# Reading an antibody interface with a DNA packaging protein

The target, a DNA packaging protein: MLTLDVEEVKARIRVDHDFDDDEIEGLIQASEQQIQGAVSGYGQADQFYKDNNLYRLAVINQVGHHYENRSTTSQFQRHNVSQSSLALIQTLRGAYARWKSDASNTE

The starting antibody Fv: VH: QITLKESGPTLVKPTQTLTLTCTVSGFSVDMSIVHWIRQPPGKALEWLGVIFQFDLKYYNAAFMSRLTITKDNSKNQVVLTMNNMDPVDTATYYCAREDEDTDALDYWGQGTLVTVSS VL: DIQMTQSPSSLSASVGDRVTITCKASQDIVESLAWYQQKPGKAPKLLIYDADSLETGVPDRFSGSGYGTDFTFTISSLQPEDIATYFCQQSYLDPLTFGQGTKLEIK

Backbone model:
Amino acid sequence: MLTLDVEEVKARIRVDHDFDDDEIEGLIQASEQQIQGAVSGYGQADQFYKDNNLYRLAVINQVGHHYENRSTTSQFQRHNVSQSSLALIQTLRGAYARWKSDASNTE
Amino acid sequence: QITLKESGPTLVKPTQTLTLTCTVSGFSVDMSIVHWIRQPPGKALEWLGVIFQFDLKYYNAAFMSRLTITKDNSKNQVVLTMNNMDPVDTATYYCAREDEDTDALDYWGQGTLVTVSS
Amino acid sequence: DIQMTQSPSSLSASVGDRVTITCKASQDIVESLAWYQQKPGKAPKLLIYDADSLETGVPDRFSGSGYGTDFTFTISSLQPEDIATYFCQQSYLDPLTFGQGTKLEIK
Repeated sequence: MLTLDVEEVKARIRVDHDFDDDEIEGLIQASEQQIQGAVSGYGQADQFYKDNNLYRLAVINQVGHHYENRSTTSQFQRHNVSQSSLALIQTLRGAYARWKSDASNTE
Repeated sequence: QITLKESGPTLVKPTQTLTLTCTVSGFSVDMSIVHWIRQPPGKALEWLGVIFQFDLKYYNAAFMSRLTITKDNSKNQVVLTMNNMDPVDTATYYCAREDEDTDALDYWGQGTLVTVSS
Repeated sequence: DIQMTQSPSSLSASVGDRVTITCKASQDIVESLAWYQQKPGKAPKLLIYDADSLETGVPDRFSGSGYGTDFTFTISSLQPEDIATYFCQQSYLDPLTFGQGTKLEIK
């Protein structure tokens, strides 16, 4: 599910044209799946991600990384995750653990 | 049923490169989280790294310069490569699956002992 | 890195005894802690996840408790097949880290 505005993402990764909109939309979807899989898995965590600025930043950084490397054939670049995304994913894992714990304790 | 099995050489000479393969059954490696962990004889377990969905990877900083973890989705395998082996790297090497709901390592391979000596 | 300090390092008890092992994290890990049993020559087996949740198929004489930095693992009535080394492991932050283990023997 697409949770970020394509035009906002384009602005953040410095794309000022419309030629790659379908590709960028696909990268948003793929980046969201990659990050959610690493943080929470594919479960009932939509409330954690809703309005989560760290998650949003992690997705934007990952999209920018993939977009900048889309024309390279270097296998090193194809295997790289953005360093910013890796740091944010670690922070999100901790935040999710705390959020999940708080949700189980709402009585 | 879910299984993981480590395979590769049991004896490696110092400075050589170790390649171990974790073959999984009962689940898709593509959509799974797999860790590599080792246990030197008589010592504590030592985490080496993890590979997530879509090729996201983390390595233990102590091994990061000589460690590579990859997936081969067509063979349902995870591959560990470790360069410049040393006798202190003698250990039993395990692959293990992380349950994405609990973050615990719910299934482990039987382990493979790798001895590094001249 | 999060250090996991486990105690005692070894323990001897009789069949039927209550056994308690502790694990202390060097920083707050919420409830992101698991307990494993490892028998000689075998891989670890998951017993407890999220500090206090019993893995499917694990006997209910095994239990866990704790939150934050201090965690406890208990065998309510020790059985002969429980001879093993027991490890805690945190999953809050990479690198994942393990306690040094507690070797449990029967008198």

The site is mostly helical, built around target A30 to S40 and S85 to S101, with loops near Y42 and V81 alongside. At the start, heavy CDR-H2 lies across target Q34, A38, L86 and I89, while the light chain follows the stretch from Q90 to S101, which carries the basic R93, R98 and K100.

All structures and binding outcomes here are computed, not measured. Antibody residues are labelled heavy or light and numbered sequentially along each chain. Each design is compared with the parent sequence, the best up to that point.

## 1. Heavy K to E at position 57

With K to E at heavy position 57, predicted binding is essentially unchanged. The lysine only grazes target L86, and the glutamate only grazes R78, N80 and L86, so charge here probably matters little. Nearby, heavy L56 gains target Q34, while heavy Y58 loses Q90 and its hydrogen bond to L86. The edit is not kept.

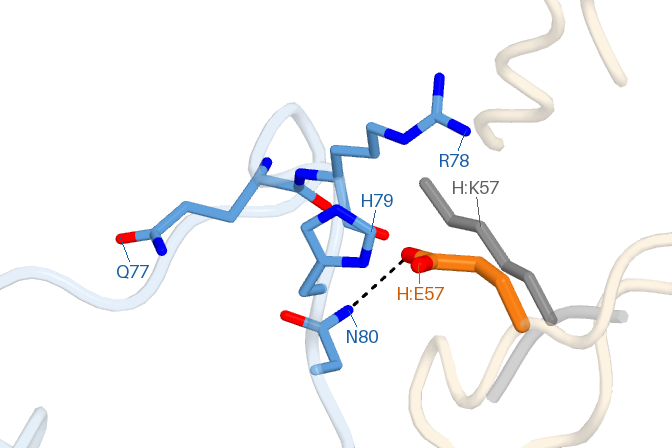
Heavy K to E at position 57 near target Q77 to N80, with the old side chain gray, the new orange and target residues blue. Each close-up shows one of several predicted models, with close polar atoms joined by dashes; only those that persist from model to model count as bonds in the text.

## 2. Heavy D to R at position 55

Predicted affinity decreases sharply with D to R at heavy position 55. The aspartate has no lasting target contact and the variant cannot be placed reliably, so contacts do not explain the loss. The aspartate stays.

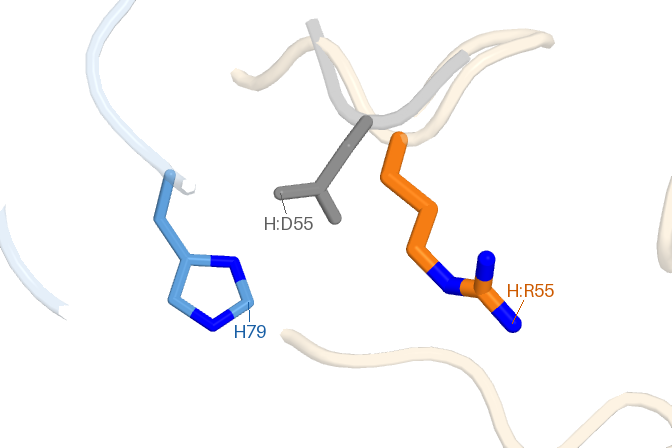
Heavy D to R at position 55, overlaid on the parent pose near target H79.

## 3. Heavy F to I at position 52

F to I at heavy position 52 greatly reduces predicted binding and is dropped. The ring rests against target A38 and R93; with isoleucine, no convincing complex emerges. A side chain that branches next to the backbone may fit this spot poorly.

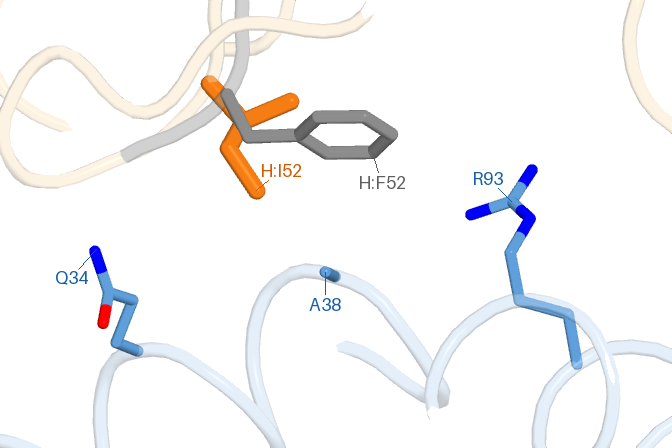
Heavy F to I at position 52, overlaid on the parent pose with target Q34, A38 and R93.

## 4. Light D to G at position 94

Predicted binding is reduced by D to G at light position 94. The aspartate leans on target Q90 and hydrogen-bonds to it through its own backbone. The variant's placement is uncertain, but glycine presumably gives up that packing and loosens the loop. The parent sequence stands.

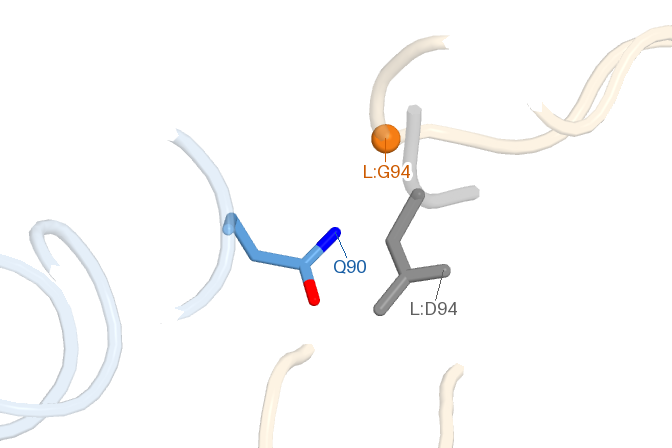
Light D to G at position 94 beside target Q90.

## 5. Light E to L at position 31

E to L at light position 31 brings a large decrease in predicted affinity. The glutamate lies against target S101, whereas the leucine design finds no dependable orientation. An acid may suit this polar, positively charged neighborhood better, and it is retained.

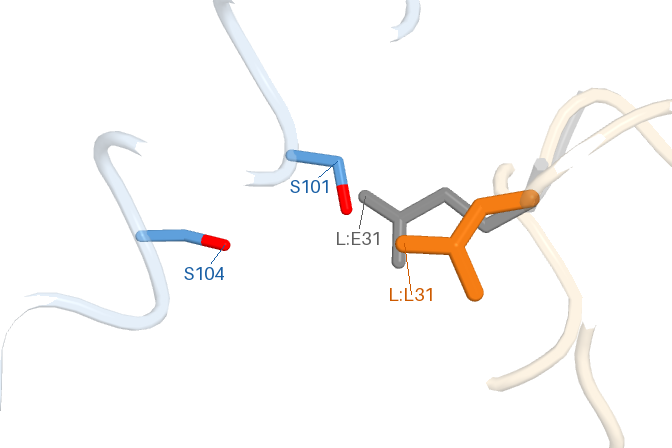
Light E to L at position 31, overlaid on the parent pose with target S101 and S104.

## 6. Light D to E at position 28

After D to E at light position 28, predicted binding is strongly reduced. The aspartate forms a salt bridge with target R98; the variant has no clear binding mode. Since charge is preserved, the extra methylene may upset the bridge or the loop's shape. The edit is discarded.

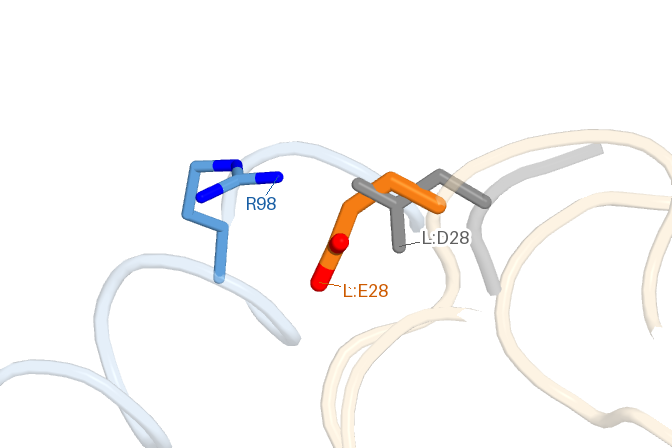
Light D to E at position 28 beside target R98.

## 7. Light Y to Q at position 92

Y to Q at light position 92 decreases predicted affinity steeply. The tyrosine covers target G94 and A97, small residues that leave room for a ring against the helix. Glutamine probably cannot replace that broad face, though its own contacts are uncertain. Tyrosine stays.

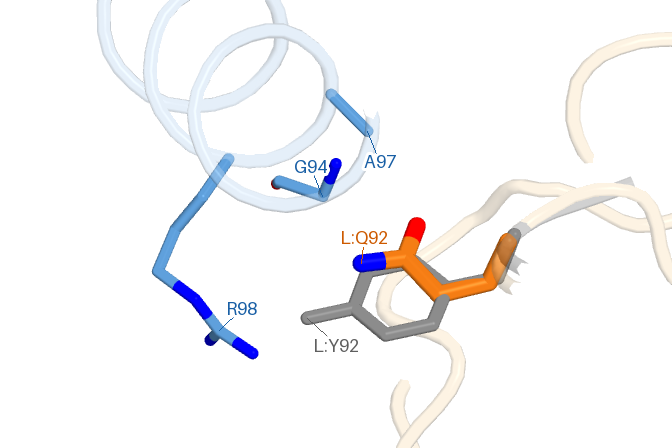
Light Y to Q at position 92, overlaid on the parent pose with target G94, A97 and R98.

## 8. Light D to Y at position 94

With D to Y at light position 94, predicted binding is greatly improved. Tyrosine preserves the packing and backbone hydrogen bond with target Q90, and also lies against R93 and hydrogen-bonds to it. An aromatic ring with a polar tip suits arginine, which likely explains the gain.

Heavy F52 and E98 let go of target R93, at the cost of a salt bridge, while the light S91 backbone bonds to it. Heavy L56 and D101 pick up target Q34 and Q44, respectively. This design becomes the parent sequence.

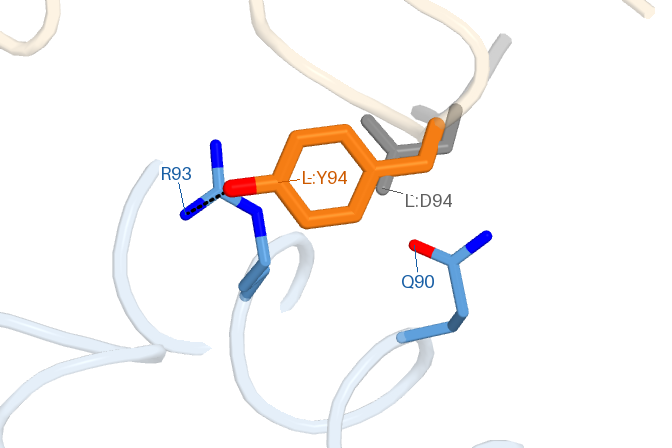
Light D to Y at position 94 with target Q90 and R93.

## 9. Light Y to N at position 92

Predicted affinity decreases with Y to N at light position 92. Where the ring covers target G94 and A97, asparagine merely brushes them and R93, apparently too small to fill the space. Hydrogen bonds from heavy Y58 to target L86 and heavy D101 to Q44 also go, although Y58 gains one to Q90. The edit is not kept.

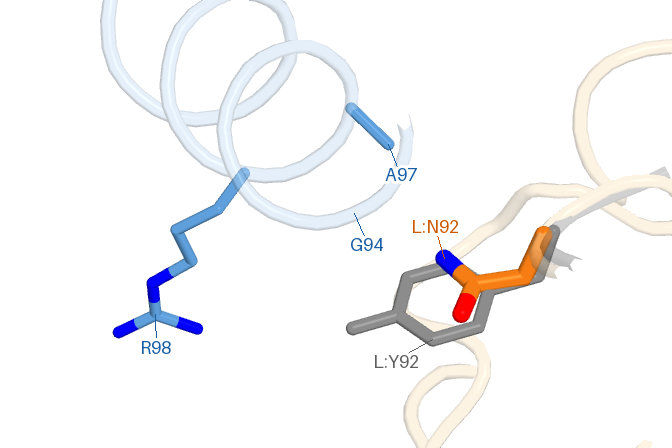
Light Y to N at position 92 with target G94, A97 and R98.

## 10. Light Y to D at position 92

Y to D at light position 92 leaves predicted binding severely reduced. The ring over target G94 and A97 is gone, and no trustworthy complex results. Despite the arginines nearby, charge seems a poor substitute for surface, so the parent sequence holds.

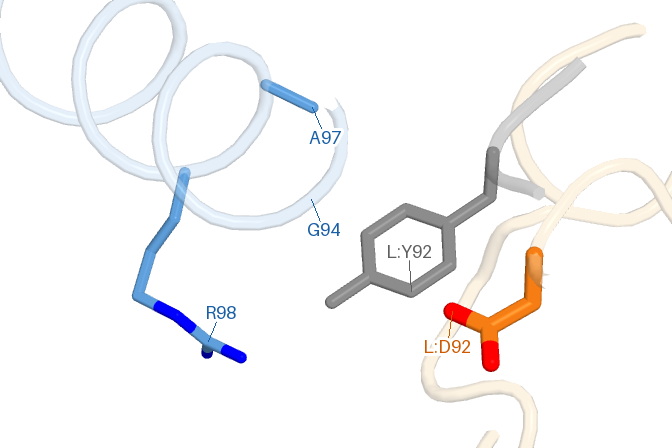
Light Y to D at position 92 with target G94, A97 and R98.

## 11. Light V to W at position 30

For V to W at light position 30, predicted affinity decreases greatly. Both side chains contact target R98, but with tryptophan the light D28 salt bridge to R98 disappears, as do heavy-chain hydrogen bonds to target L86 and Q44. The indole may crowd the arginine. New contacts from heavy M31 to target Y42 and heavy E98 to R93 do not compensate, and valine stays.

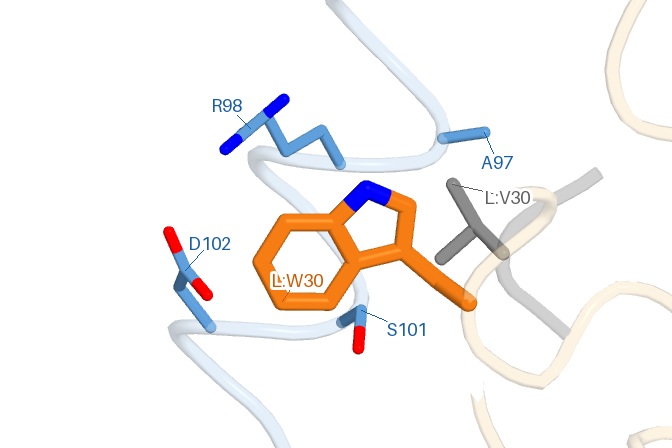
Light V to W at position 30 with target A97, R98, S101 and D102.

## 12. Heavy Y to I at position 58

Y to I at heavy position 58 improves predicted binding. Isoleucine still meets target L86 but gives up tyrosine's hydrogen bond to that backbone and its contact with Q90. The smaller residue may let the loop settle differently: heavy F52 reaches target G37, the heavy K57 backbone bonds to N80, and heavy M64 meets H79. Heavy CDR-H3 loses contacts with target G41 and Q44. The edit is carried forward.

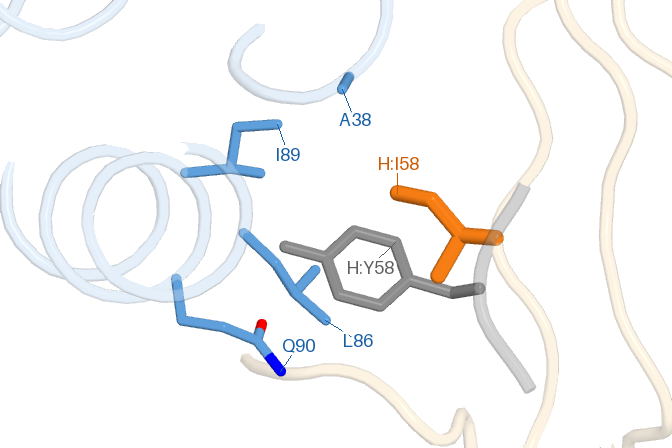
Heavy Y to I at position 58 with target A38, L86, I89 and Q90.

## 13. Light V to N at position 30 and Y to Q at position 92

Together, V to N at light position 30 and Y to Q at light position 92 reduce predicted binding. Firm packing across target G94, A97 and R98 becomes glancing contact. Light D28 and E31 lose their bonds to target R98 and S101, though heavy D103 gains a salt bridge to R93. The loss cannot be divided between the edits, and neither is kept.

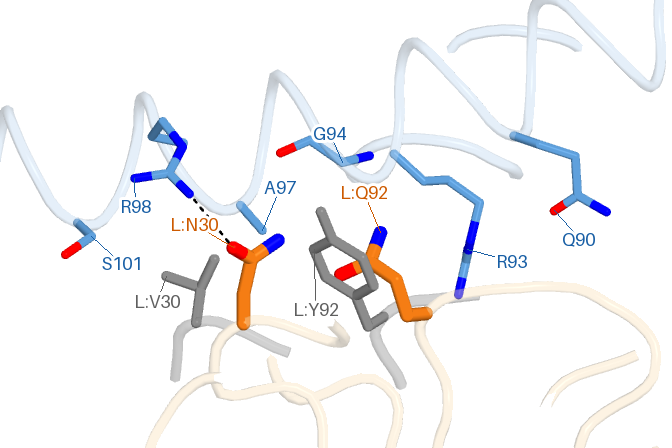
Light V to N at position 30 and Y to Q at position 92, with target R93, G94, A97 and R98.

## 14. Heavy L to F at position 56

Predicted binding is about unchanged by L to F at heavy position 56. The ring keeps leucine's contacts with target Q34 and V81 and adds I89. Heavy F54 and light Y94 also gain contacts, while light E31 loses its hydrogen bond to target S101. There seems to be room for a ring but no clear benefit, so the parent sequence stands.

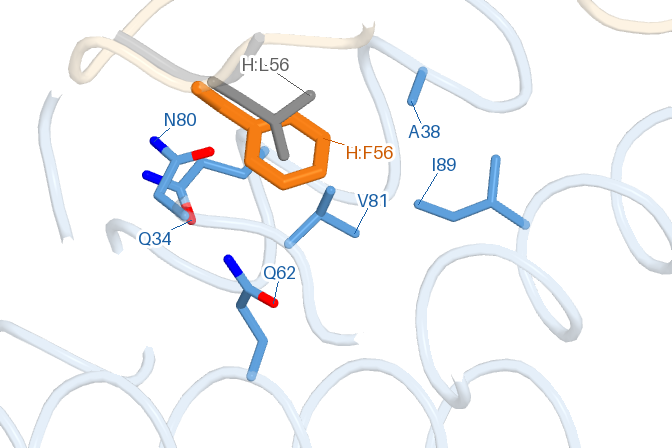
Heavy L to F at position 56 with target Q34, A38, V81 and I89.

## 15. Heavy I to F at position 58

I to F at heavy position 58 decreases predicted affinity. Phenylalanine touches target A38 and I89 as well as isoleucine's partner L86, so contacts alone do not explain this. With both aromatics trailing isoleucine, a compact side chain probably fits better. Isoleucine stays.

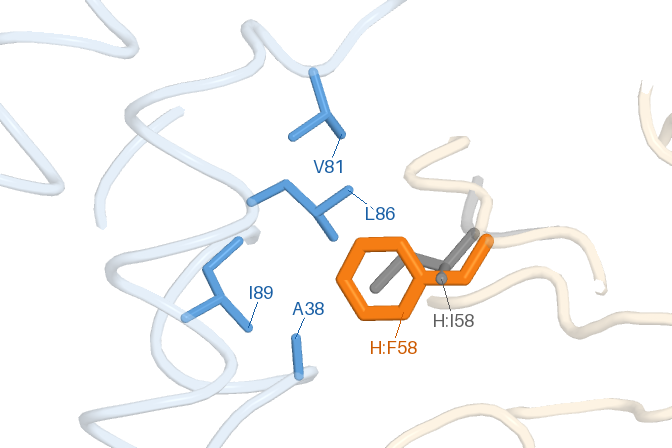
Heavy I to F at position 58 with target A38, V81, L86 and I89.

## 16. Heavy L to Y at position 56 and T to W at position 102

With L to Y at heavy position 56 and T to W at heavy position 102, predicted affinity increases. Tyrosine extends leucine's contacts with target Q34 and V81 to A38 and I89, while tryptophan, like threonine, only skims K100. Heavy F54 gains packing against target A30 and Q34, and heavy D103 pairs with R93, as some contacts with Y42, H79 and N80 lapse.

Tyrosine is the more visible change, but neither edit is tested alone, and phenylalanine adds similar contacts without benefit. Both edits are carried forward.

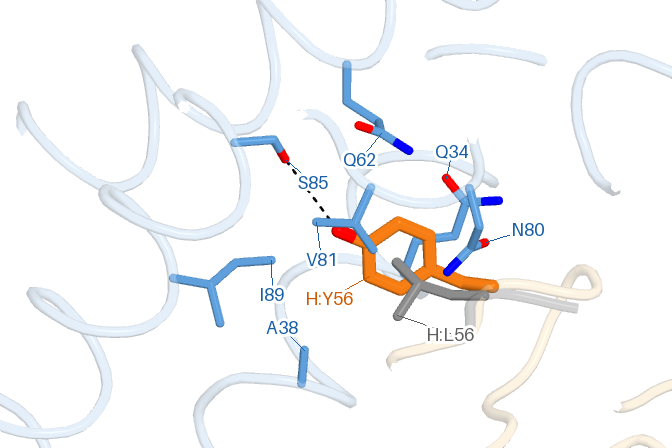
Heavy L to Y at position 56 with target Q34, A38, V81 and I89.

## 17. Heavy F to L at position 52

F to L at heavy position 52 leaves predicted binding roughly unchanged and is not adopted. Leucine holds target G37 but loses A38, and heavy I58 slips off L86. The ring appears dispensable here; the contrast with isoleucine may reflect side-chain branching or the different parent sequence.

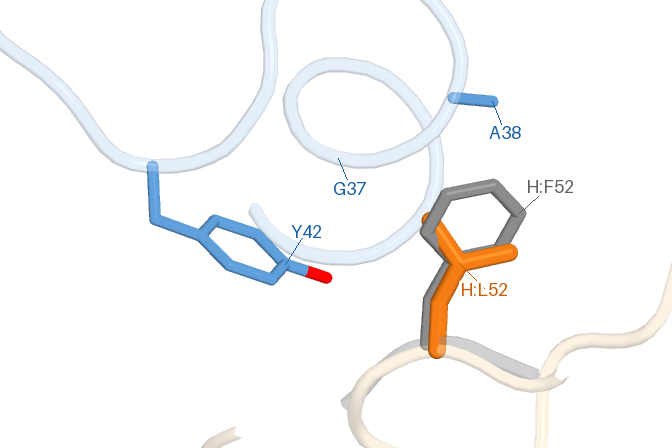
Heavy F to L at position 52 with target G37, A38 and Y42.

## The final design and what the target favors

Design 16 ranks highest, with predicted binding greatly improved over the start. It carries light Y94 and heavy Y56, I58 and W102.

Its sequence: VH: QITLKESGPTLVKPTQTLTLTCTVSGFSVDMSIVHWIRQPPGKALEWLGVIFQFDYKIYNAAFMSRLTITKDNSKNQVVLTMNNMDPVDTATYYCAREDEDWDALDYWGQGTLVTVSS VL: DIQMTQSPSSLSASVGDRVTITCKASQDIVESLAWYQQKPGKAPKLLIYDADSLETGVPDRFSGSGYGTDFTFTISSLQPEDIATYFCQQSYLYPLTFGQGTKLEIK

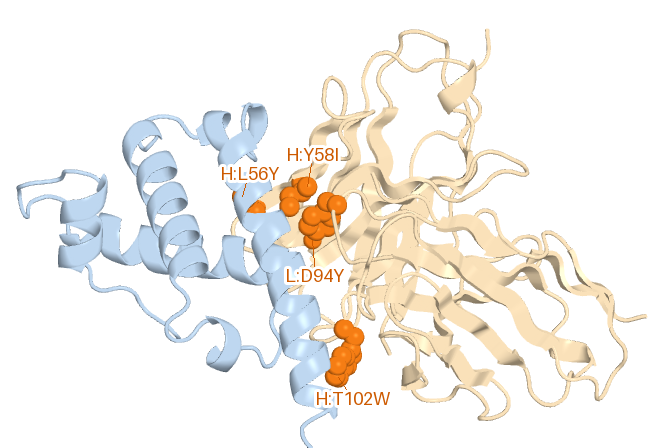
The final complex, target pale blue and antibody pale orange, with side chains that differ from the start as orange spheres.

On the light chain, the predictions favor tyrosines at position 94, against target Q90 and R93, and at position 92, over G94 and A97. Around target R98 and S101, they prefer a compact light V30 between acidic light D28 and E31. They disfavor smaller polar residues at light 92, glycine at 94, tryptophan at 30, leucine at 31 and even a longer acid at 28.

On the heavy chain, they favor a hydrophobic CDR-H2 face: phenylalanine or leucine at 52 over target G37, and isoleucine at 58 against L86. Heavy position 56 accepts a ring among target Q34, V81 and I89, with a predicted gain seen only for tyrosine alongside heavy W102. They argue against isoleucine at heavy 52, arginine at 55 and aromatics at 58, where touching more of the target does not improve predicted binding.